Mutating a minibinder against a Pseudomonas Mu transposase C-terminal domain-containing protein

The target is a Mu transposase C-terminal domain-containing protein from Pseudomonas.

Target sequence: MTIKQAMDEELKKFMPPPPPSLEQVQRLILHKNKTTRTVQHYGIEFEGFQYNSYAFKEVTRDFLQQQVTILFNPAECAAIYAVDPRSGELIKLDCKMRDVPNVSFEVIKEIRKQYERDPQTMTGHDYHRVYASLLIKWTTDSTRRRSKISDHNRAGQKKSS

Starting binder: SSRRVRIMAEMLLFLVSYHGFPEETIEEVRRMVRAFRADDADESEEERRRRRRELIRLIRRVLREIQQ

This is the structural model for those sequences.
């Protein structure tokens, strides 16, 4: 063994592990984001959307009205994953909305708060108008909130003085 | 708040993708989404405000271009 070989072997011992693959990151995210839902004839309802897939047909048939574990990525609303009660394997369930925007569930929840319309009645075409409208509102509200904070600071100075 | 800013960045990414903006613009917004999701604890308050101002400027530019 040469000095170079010995040094190379020691450097390998101190090298940080390679970063995890996208698949490994997704598995970690999914395992931290578990809940249960009732199996319905249309699949699974989660966060105001309906999710299903062809692979889920047998579970829908055989476990109707029973609870199933689902895993989800909070950043991606277009799909969730059911744990097959028979095999323990994950079954991907796709959102049934046509052209669903694959945004975080946090965005979907915010849309629900700002609009009373059921997200499942919306299409991708509807979303572009809603997002533009909400961005206009929030960039205007951010300016107004800054002005309100400034007015509050001036009023607070007067009362505190 | 940082929550609203993250949501704004995600909505902007959808809009630029939906309206077929240049890939350079789409990637710029995608980098912003990643940055706002990272929640860097070492980021100074000034850096955070600067990033927010950049997002708002970009939103306004995109909205103008969509309306044209």
């Amino acid at each position: 063994m040469t000095i170079k070989q010995a040094m190379d072997e020691e450097l390998k011992k101190f090298m940080p592990p390679p970063p995890p693959s996208l698949e490994q990151v997704q598995r970690l995210i999914l395992h931290k984001n578990k809940t249960t839902r009732t199996v319905q004839h249309y699949g699974i309802e989660f966060e105001g959307f309906q999710y299903n897939s062809y692979a889920f047909k047998e579970v829908t048939r055989d476990f109707l009205q029973q609870q199933v574990t689902i895993l989800f990525n909070p950043a991606e609303c277009a799909a969730i994953y059911a744990v097959d009660p028979r095999s323990g394997e994950l079954i991907k369930l796709d959102c049934k909305m046509r052209d669903v925007p694959n945004v975080s569930f946090e965005v979907i929840k915010e849309i629900r708060k700002q609009y009373e319309r059921d997200p499942q009645t919306m299409t991708g075409h509807d979303y572009h108008r809603v997002y533009a409208s909400l961005l206009i509102k929030w960039t205007t509200d951010s300016t107004r909130r800054r002005s309100k904070i400034s007015d509050h600071n001036r009023a607070g100075q007067k009362k505190s003085s | 708040s940082s929550r609203r800013v993250r949501i704004m960045a995600e909505m902007l990414l959808f809009l630029v993708s939906y309206h077929g903006f240049p890939e350079e613009t789409i990637e710029e917004v995608r980098r912003m989404v990643r940055a706002f999701r990272a929640d860097d604890a070492d980021e100074s308050e000034e850096e955070r405000r600067r990033r927010r101002r950049e997002l708002i400027r970009l939103i306004r530019r995109v909205l103008r271009e969509i309306q044209q």

Every structure and change in binding described here is a computer prediction, not a laboratory observation.

How does the starting binder fare with M8→Y, E10→I and L15→F in helix 1 and I59→Y in helix 3? It ranks far worse, and cannot be placed reliably on the target. Originally, binder E10 hydrogen-bonds to target S104, while the other three residues pack along the target helix from H128 to T139. Losing the polar group or crowding in three rings could be responsible.

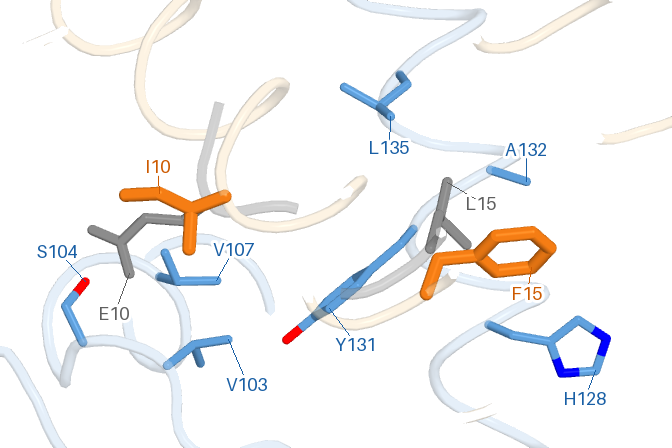
L15→F and E10→I overlaid on the earlier pose near target S104, V107, H128 and Y131, with old side chains gray, new ones orange and target residues blue. Here and below, any dashes link polar atoms that lie close in one sampled model; a bond that most other predictions lack is treated as absent in the text.

What does I59→H do alone? It is predicted to weaken binding greatly. The binder's isoleucine lies against target L135 and T139, whereas the mutant has no dependable binding position. A polar ring probably suits this spot less well than a compact, branched hydrocarbon.

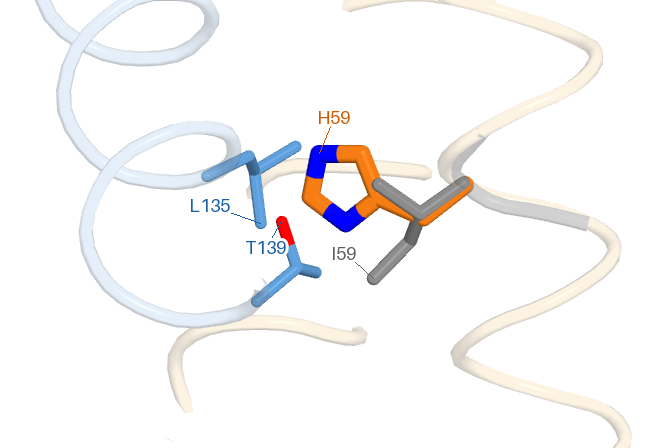
I59→H overlaid on the earlier pose beside target L135 and T139.

What follows from F14→H and Y18→R in helix 1? The mutant ranks better and becomes the incumbent, the design on which further mutations are made. Binder H14 keeps the phenylalanine's contacts with target P101 and Y131 and trades H128 for V103. Binder R18 still rests on target H128 but gives up the tyrosine's hydrogen bond to H125. The smaller ring at position 14 may fit better against the target loop, though neither mutation is tested alone.

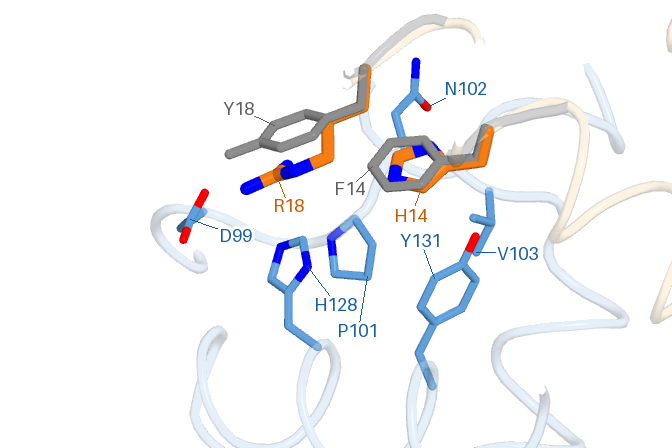
F14→H and Y18→R near target P101, V103, H128 and Y131, with the old binder overlaid on the new pose.

How do R6→M and E10→A, both in helix 1, affect the incumbent? Predicted binding is much weaker, and no convincing complex forms. Methionine cannot make binder R6's salt bridge with target E106, and alanine cannot make binder E10's hydrogen bond with target S104. Together they may strip this patch of its polar anchors.

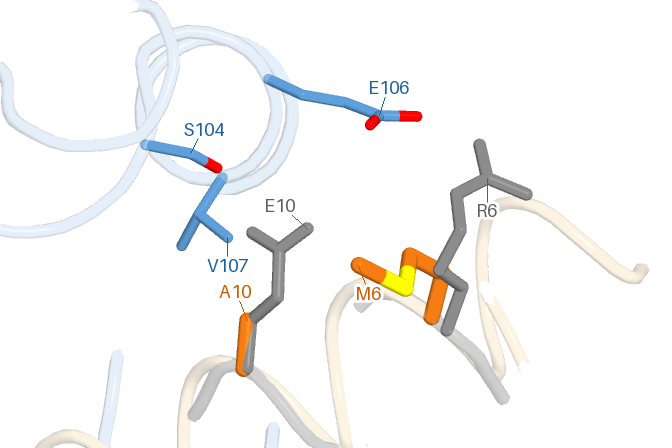
E10→A and R6→M overlaid on the earlier pose near target S104, E106 and V107.

What if helix 1 takes R4→F and E10→L? This mutant ranks far worse, with its position on the target unresolved. In the incumbent, R4 leans on target W138, and E10 touches target V107 while bonding to S104. Leucine could supply the packing but not the bond, which is a plausible cost, although R4→F may also contribute.

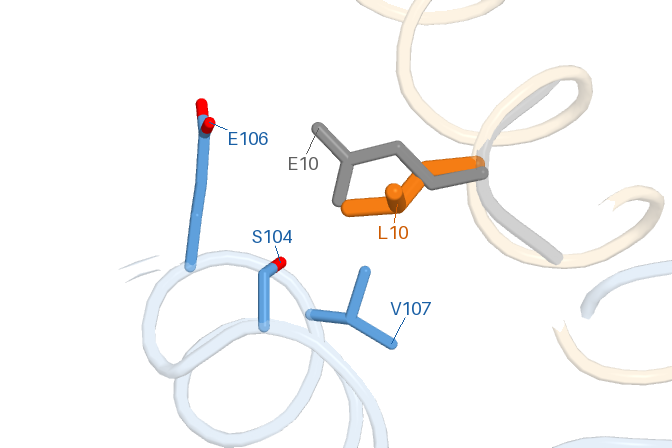
E10→L overlaid on the earlier pose near target S104, E106 and V107.

What is the effect of L15→F by itself? The mutant is predicted to bind more weakly. Binder L15 only grazes target Y131 and L135, while phenylalanine packs against Y131, and binder R18 gains a salt bridge with target D99. These added contacts do not explain the result, and show that a fuller interface need not rank better.

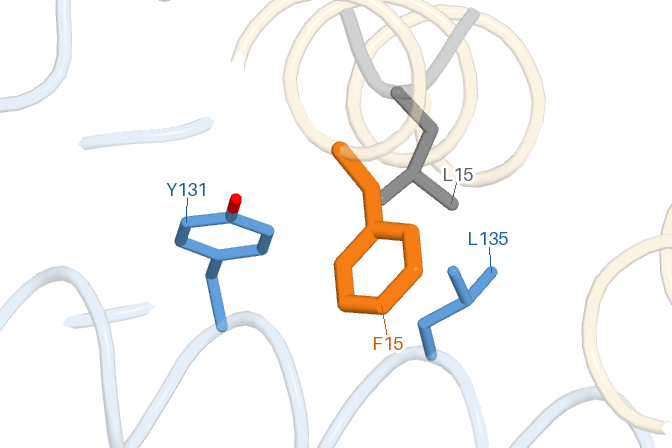
L15→F beside target Y131 and L135.

Where does a mutant land with E10→Y and L15→V in helix 1 and I56→R and R60→Y in helix 3? It ranks far worse and yields no trustworthy pose. Beforehand, binder I56 sits against target T139 and S142, and binder R60 against target T143. The mutations put charge and a ring there, replace the hydrogen-bond partner of target S104 and shorten binder position 15, so no single cause stands out.

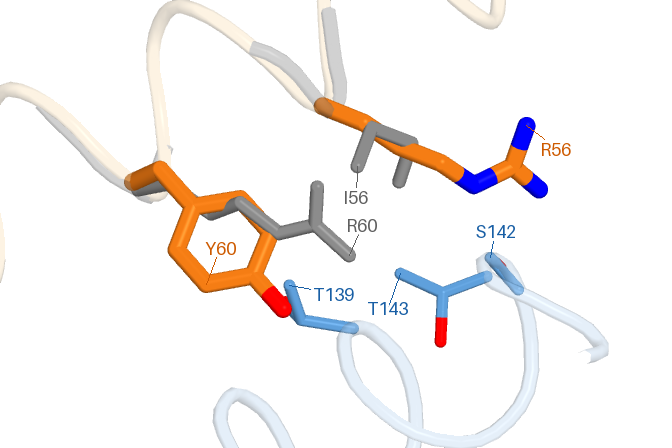
R60→Y and I56→R overlaid on the earlier pose near target T139, S142 and T143.

What happens with E10→Q alone? It is predicted to strengthen binding, and the mutant becomes the incumbent. Binder E10 bonds to target S104 but holds a negative charge near target E106. Glutamine has nearly the same shape, keeps the S104 bond and the packing against target V107, and adds a hydrogen bond to E106. The neutral amide appears to turn a repulsion into an attraction, outweighing the loss of binder R3's salt bridge with that same glutamate.

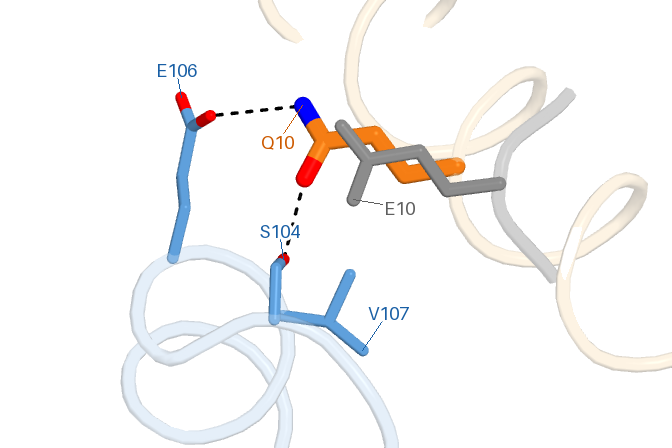
E10→Q beside target S104, E106 and V107.

How does the design respond to R4→I and M8→I in helix 1? It is predicted to bind far more weakly, and its placement becomes uncertain. In the incumbent, R4 lies on target W138 and forms a salt bridge with D141, while binder M8 spans target L135, W138 and T139. Isoleucine is uncharged, shorter and branched near the backbone, so it may lack the reach for either job.

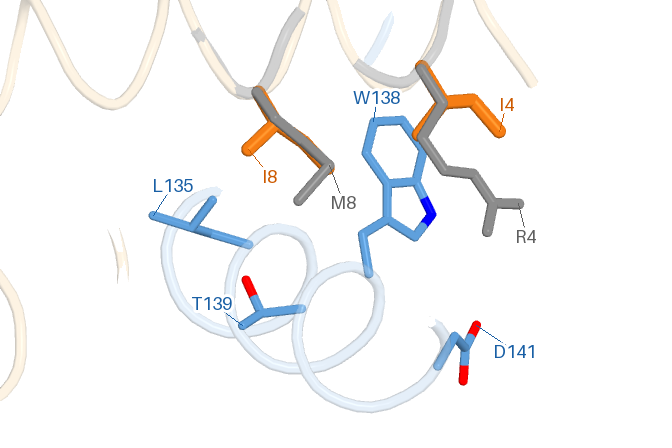
M8→I and R4→I overlaid on the earlier pose near target L135, W138, T139 and D141.

What comes of R3→S and R4→K at the start of helix 1? The pair ranks far worse. Serine makes no lasting target contact, giving up binder R3's salt bridge with target E110. Lysine still touches target W138 but, despite its positive charge, loses the bridge to D141. The missing ion pairs seem to cost more than is saved by removing a positive charge near target K113.

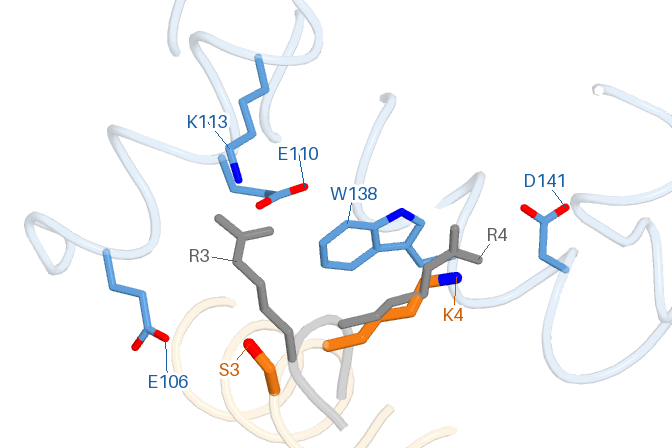
R4→K and R3→S near target E110, K113, W138 and D141.

What does I56→R do on its own in helix 3? Predicted binding weakens sharply. The arginine keeps contact with target T139 but not S142, and binder R60 leaves target T143 to bond with the backbone of T139. A long, charged side chain probably fits this close-packed spot poorly and unsettles its neighbour one turn along.

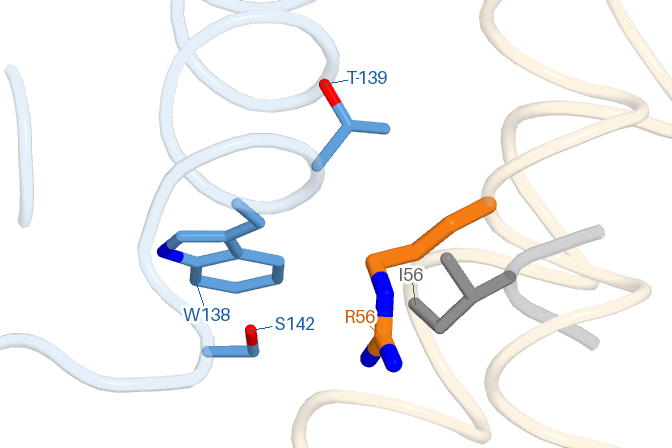
I56→R beside target W138, T139 and S142.

How do R4→M and L15→P in helix 1 combine with I59→Y and R60→H in helix 3? The mutant ranks far worse, with no credible arrangement on the target. The replaced residues supply a salt bridge to target D141, packing against Y131, L135 and T139, and a hydrogen bond to T143. Proline also lacks the backbone hydrogen that a helix uses and may kink helix 1, but its share cannot be separated.

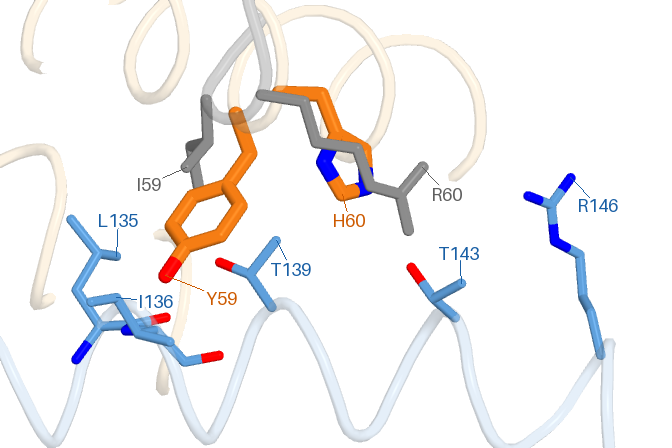
R60→H and I59→Y overlaid on the earlier pose near target L135, T139 and T143.

What about I7→L in helix 1 with I56→A in helix 3? Together they are predicted to weaken binding greatly, leaving the pose in doubt. Binder I7 fits among target E106, E110 and W138, and binder I56 covers target T139 and S142. Leucine moves a branch point and alanine removes most of a side chain, which suggests that nonpolar character alone is insufficient at one or both sites.

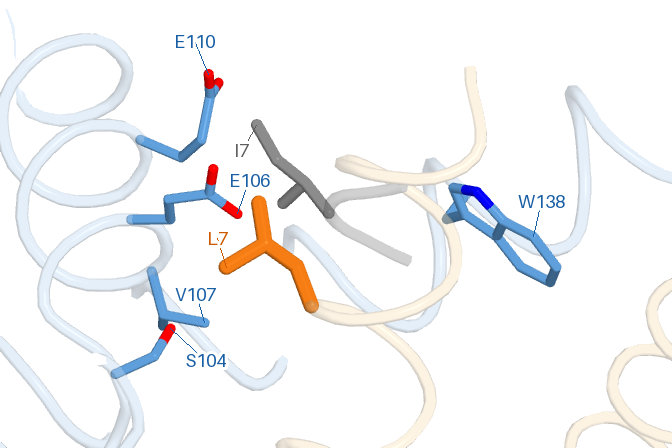
I7→L near target E106, V107, E110 and W138.

What results from R6→N, H14→F and L15→Y in helix 1, plus R30→I in helix 2? This mutant is predicted to bind much more weakly and finds no well-defined position. Asparagine lacks the charge to pair with target E106, and larger rings at binder positions 14 and 15 may crowd target Y131, which both old residues touch. Binder R30 has no stable target contact to lose. The individual effects remain unknown.

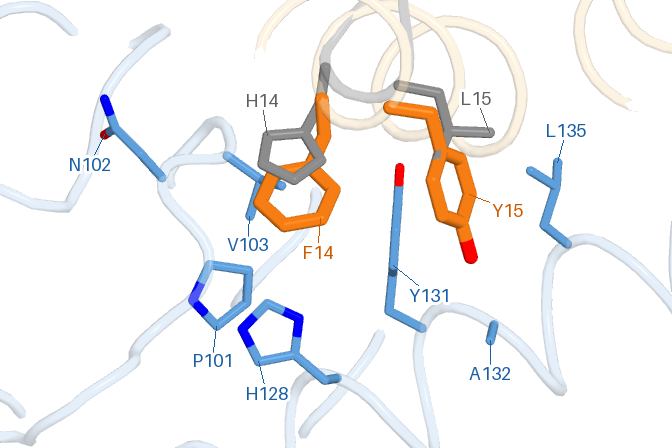
H14→F and L15→Y overlaid on the earlier pose near target P101, V103, H128 and Y131.

How does the binder do with R3→T and M11→L in helix 1, R30→N in helix 2 and R60→M in helix 3? It ranks worse. Leucine keeps binder M11's packing against target V107, Y131, L134 and L135, and binder position 30 stays off the interface. However, threonine loses the salt bridge to target E110, the new methionine loses the hydrogen bond to target T143, and binder Q10 no longer bonds to target E106. These polar losses may outweigh gains such as a hydrogen bond between binder H14 and target Y131.

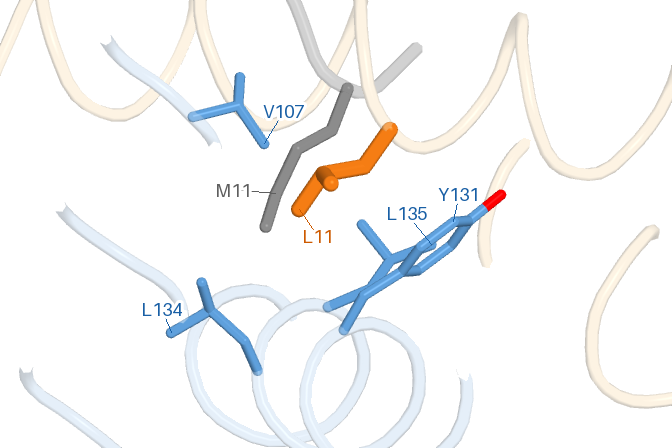
M11→L among target V107, Y131, L134 and L135.

What is the outcome of M8→N in helix 1? It ranks far worse, and the complex can no longer be modelled with confidence. Binder M8 lays a long, flexible, nonpolar chain across target L135, W138 and T139. A short polar amide probably cannot cover that surface, and would be costly to bury there.

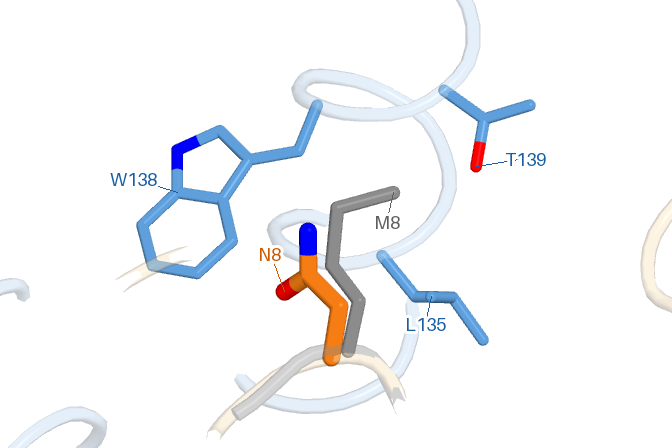
M8→N overlaid on the earlier pose near target L135, W138 and T139.

What happens with M11→I in helix 1, E28→R and R37→K in helix 2, and R50→E in helix 3? The mutant is predicted to bind far more tightly, and all four mutations pass into the incumbent. Only binder position 11 steadily touches the target. Isoleucine retains target V107, Y131 and L135 but drops L134 and a backbone hydrogen bond to Y131, while binder H14 gains a bond to that tyrosine. The stiffer side chain may seat better, or the other mutations may help through the binder's fold or charge distribution; the contacts do not settle which.

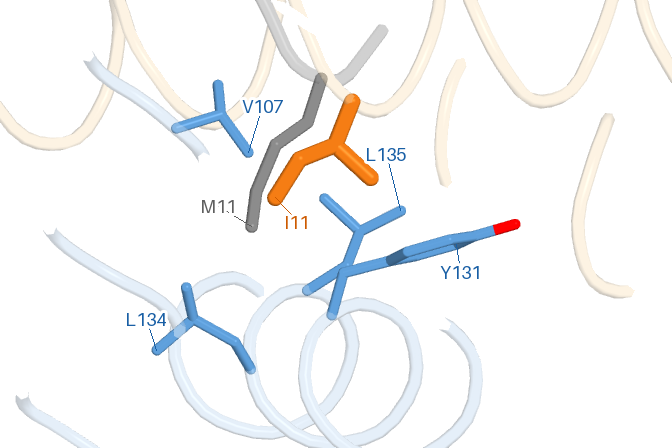
M11→I among target V107, Y131, L134 and L135.

How does R6→T in helix 1 compare? It ranks about the same, so the incumbent keeps R6. The salt bridge with target E106 gives way to a glancing touch, and binder I59 loses contact with target T139. This bridge seems dispensable here, so its loss may not be what hurt the earlier mutants carrying R6→M or R6→N.

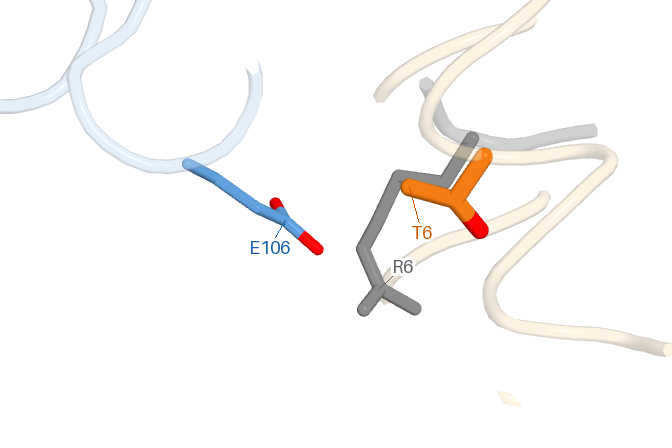
R6→T beside target E106.

What do Q10→E, I11→L, R18→Y and H19→Y do together in helix 1? They are predicted to weaken binding by a large margin. Glutamate keeps the bond to target S104 but loses the one to E106, and binder H14 loses its bond to target Y131. Leucine adds contact with target L134, and binder Y18 settles against target H128, which binder Y19 only brushes. The extra packing evidently does not compensate. The earlier single mutant makes Q10→E a likely contributor, though perhaps not the only one.

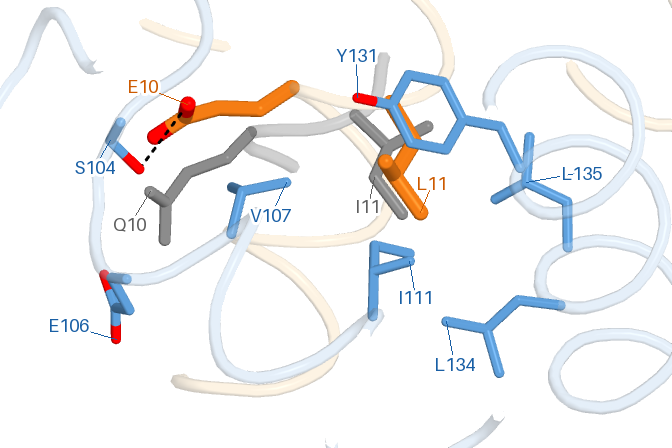
I11→L and Q10→E near target S104, E106, V107, Y131 and L134.

The best design overall carries E10→Q, M11→I, F14→H, Y18→R, E28→R, R37→K and R50→E. It ranks far better than the starting binder, and its interface is predicted with confidence.

Final binder: SSRRVRIMAQILLHLVSRHGFPEETIERVRRMVRAFKADDADESEEERRERRRELIRLIRRVLREIQQ

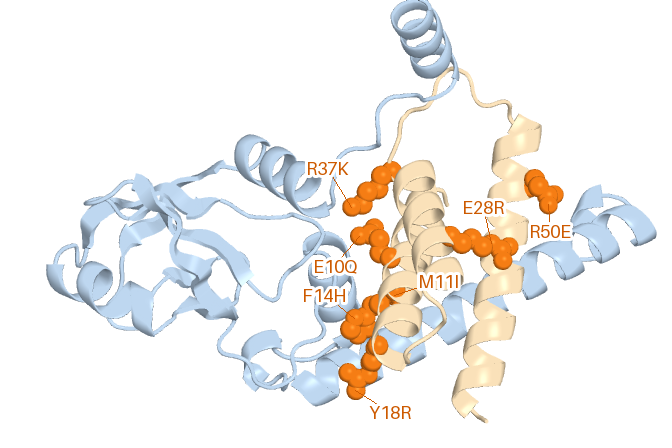
The whole final complex, with the target pale blue, the binder pale orange and side chains that differ from the start as orange spheres.

Against this target, the predictions favor a nonpolar core of well-matched shapes. On binder helix 1, I7, M8, I11 and L15 together cover target V107, Y131, L135 and W138. On helix 3, I56 and I59 pack around target T139. Single mutations argue against a short polar residue at binder position 8, a large ring at 15, a long charged chain at 56 and a polar ring at 59.

Around that core, the predictions favor specific polar partners. The clearest is a neutral amide at binder position 10, bonding to target S104 and E106; an acid there ranks worse, as does every combination with a nonpolar or aromatic replacement. With less certainty, because these positions change only in groups, they favor binder H14 between the target loop and Y131, and binder arginines at 3, 4 and 60 facing target E110, D141 and T143. Binder position 6 tolerates threonine. Keeping these fits and pairings appears to matter more than adding contacts with bulkier side chains.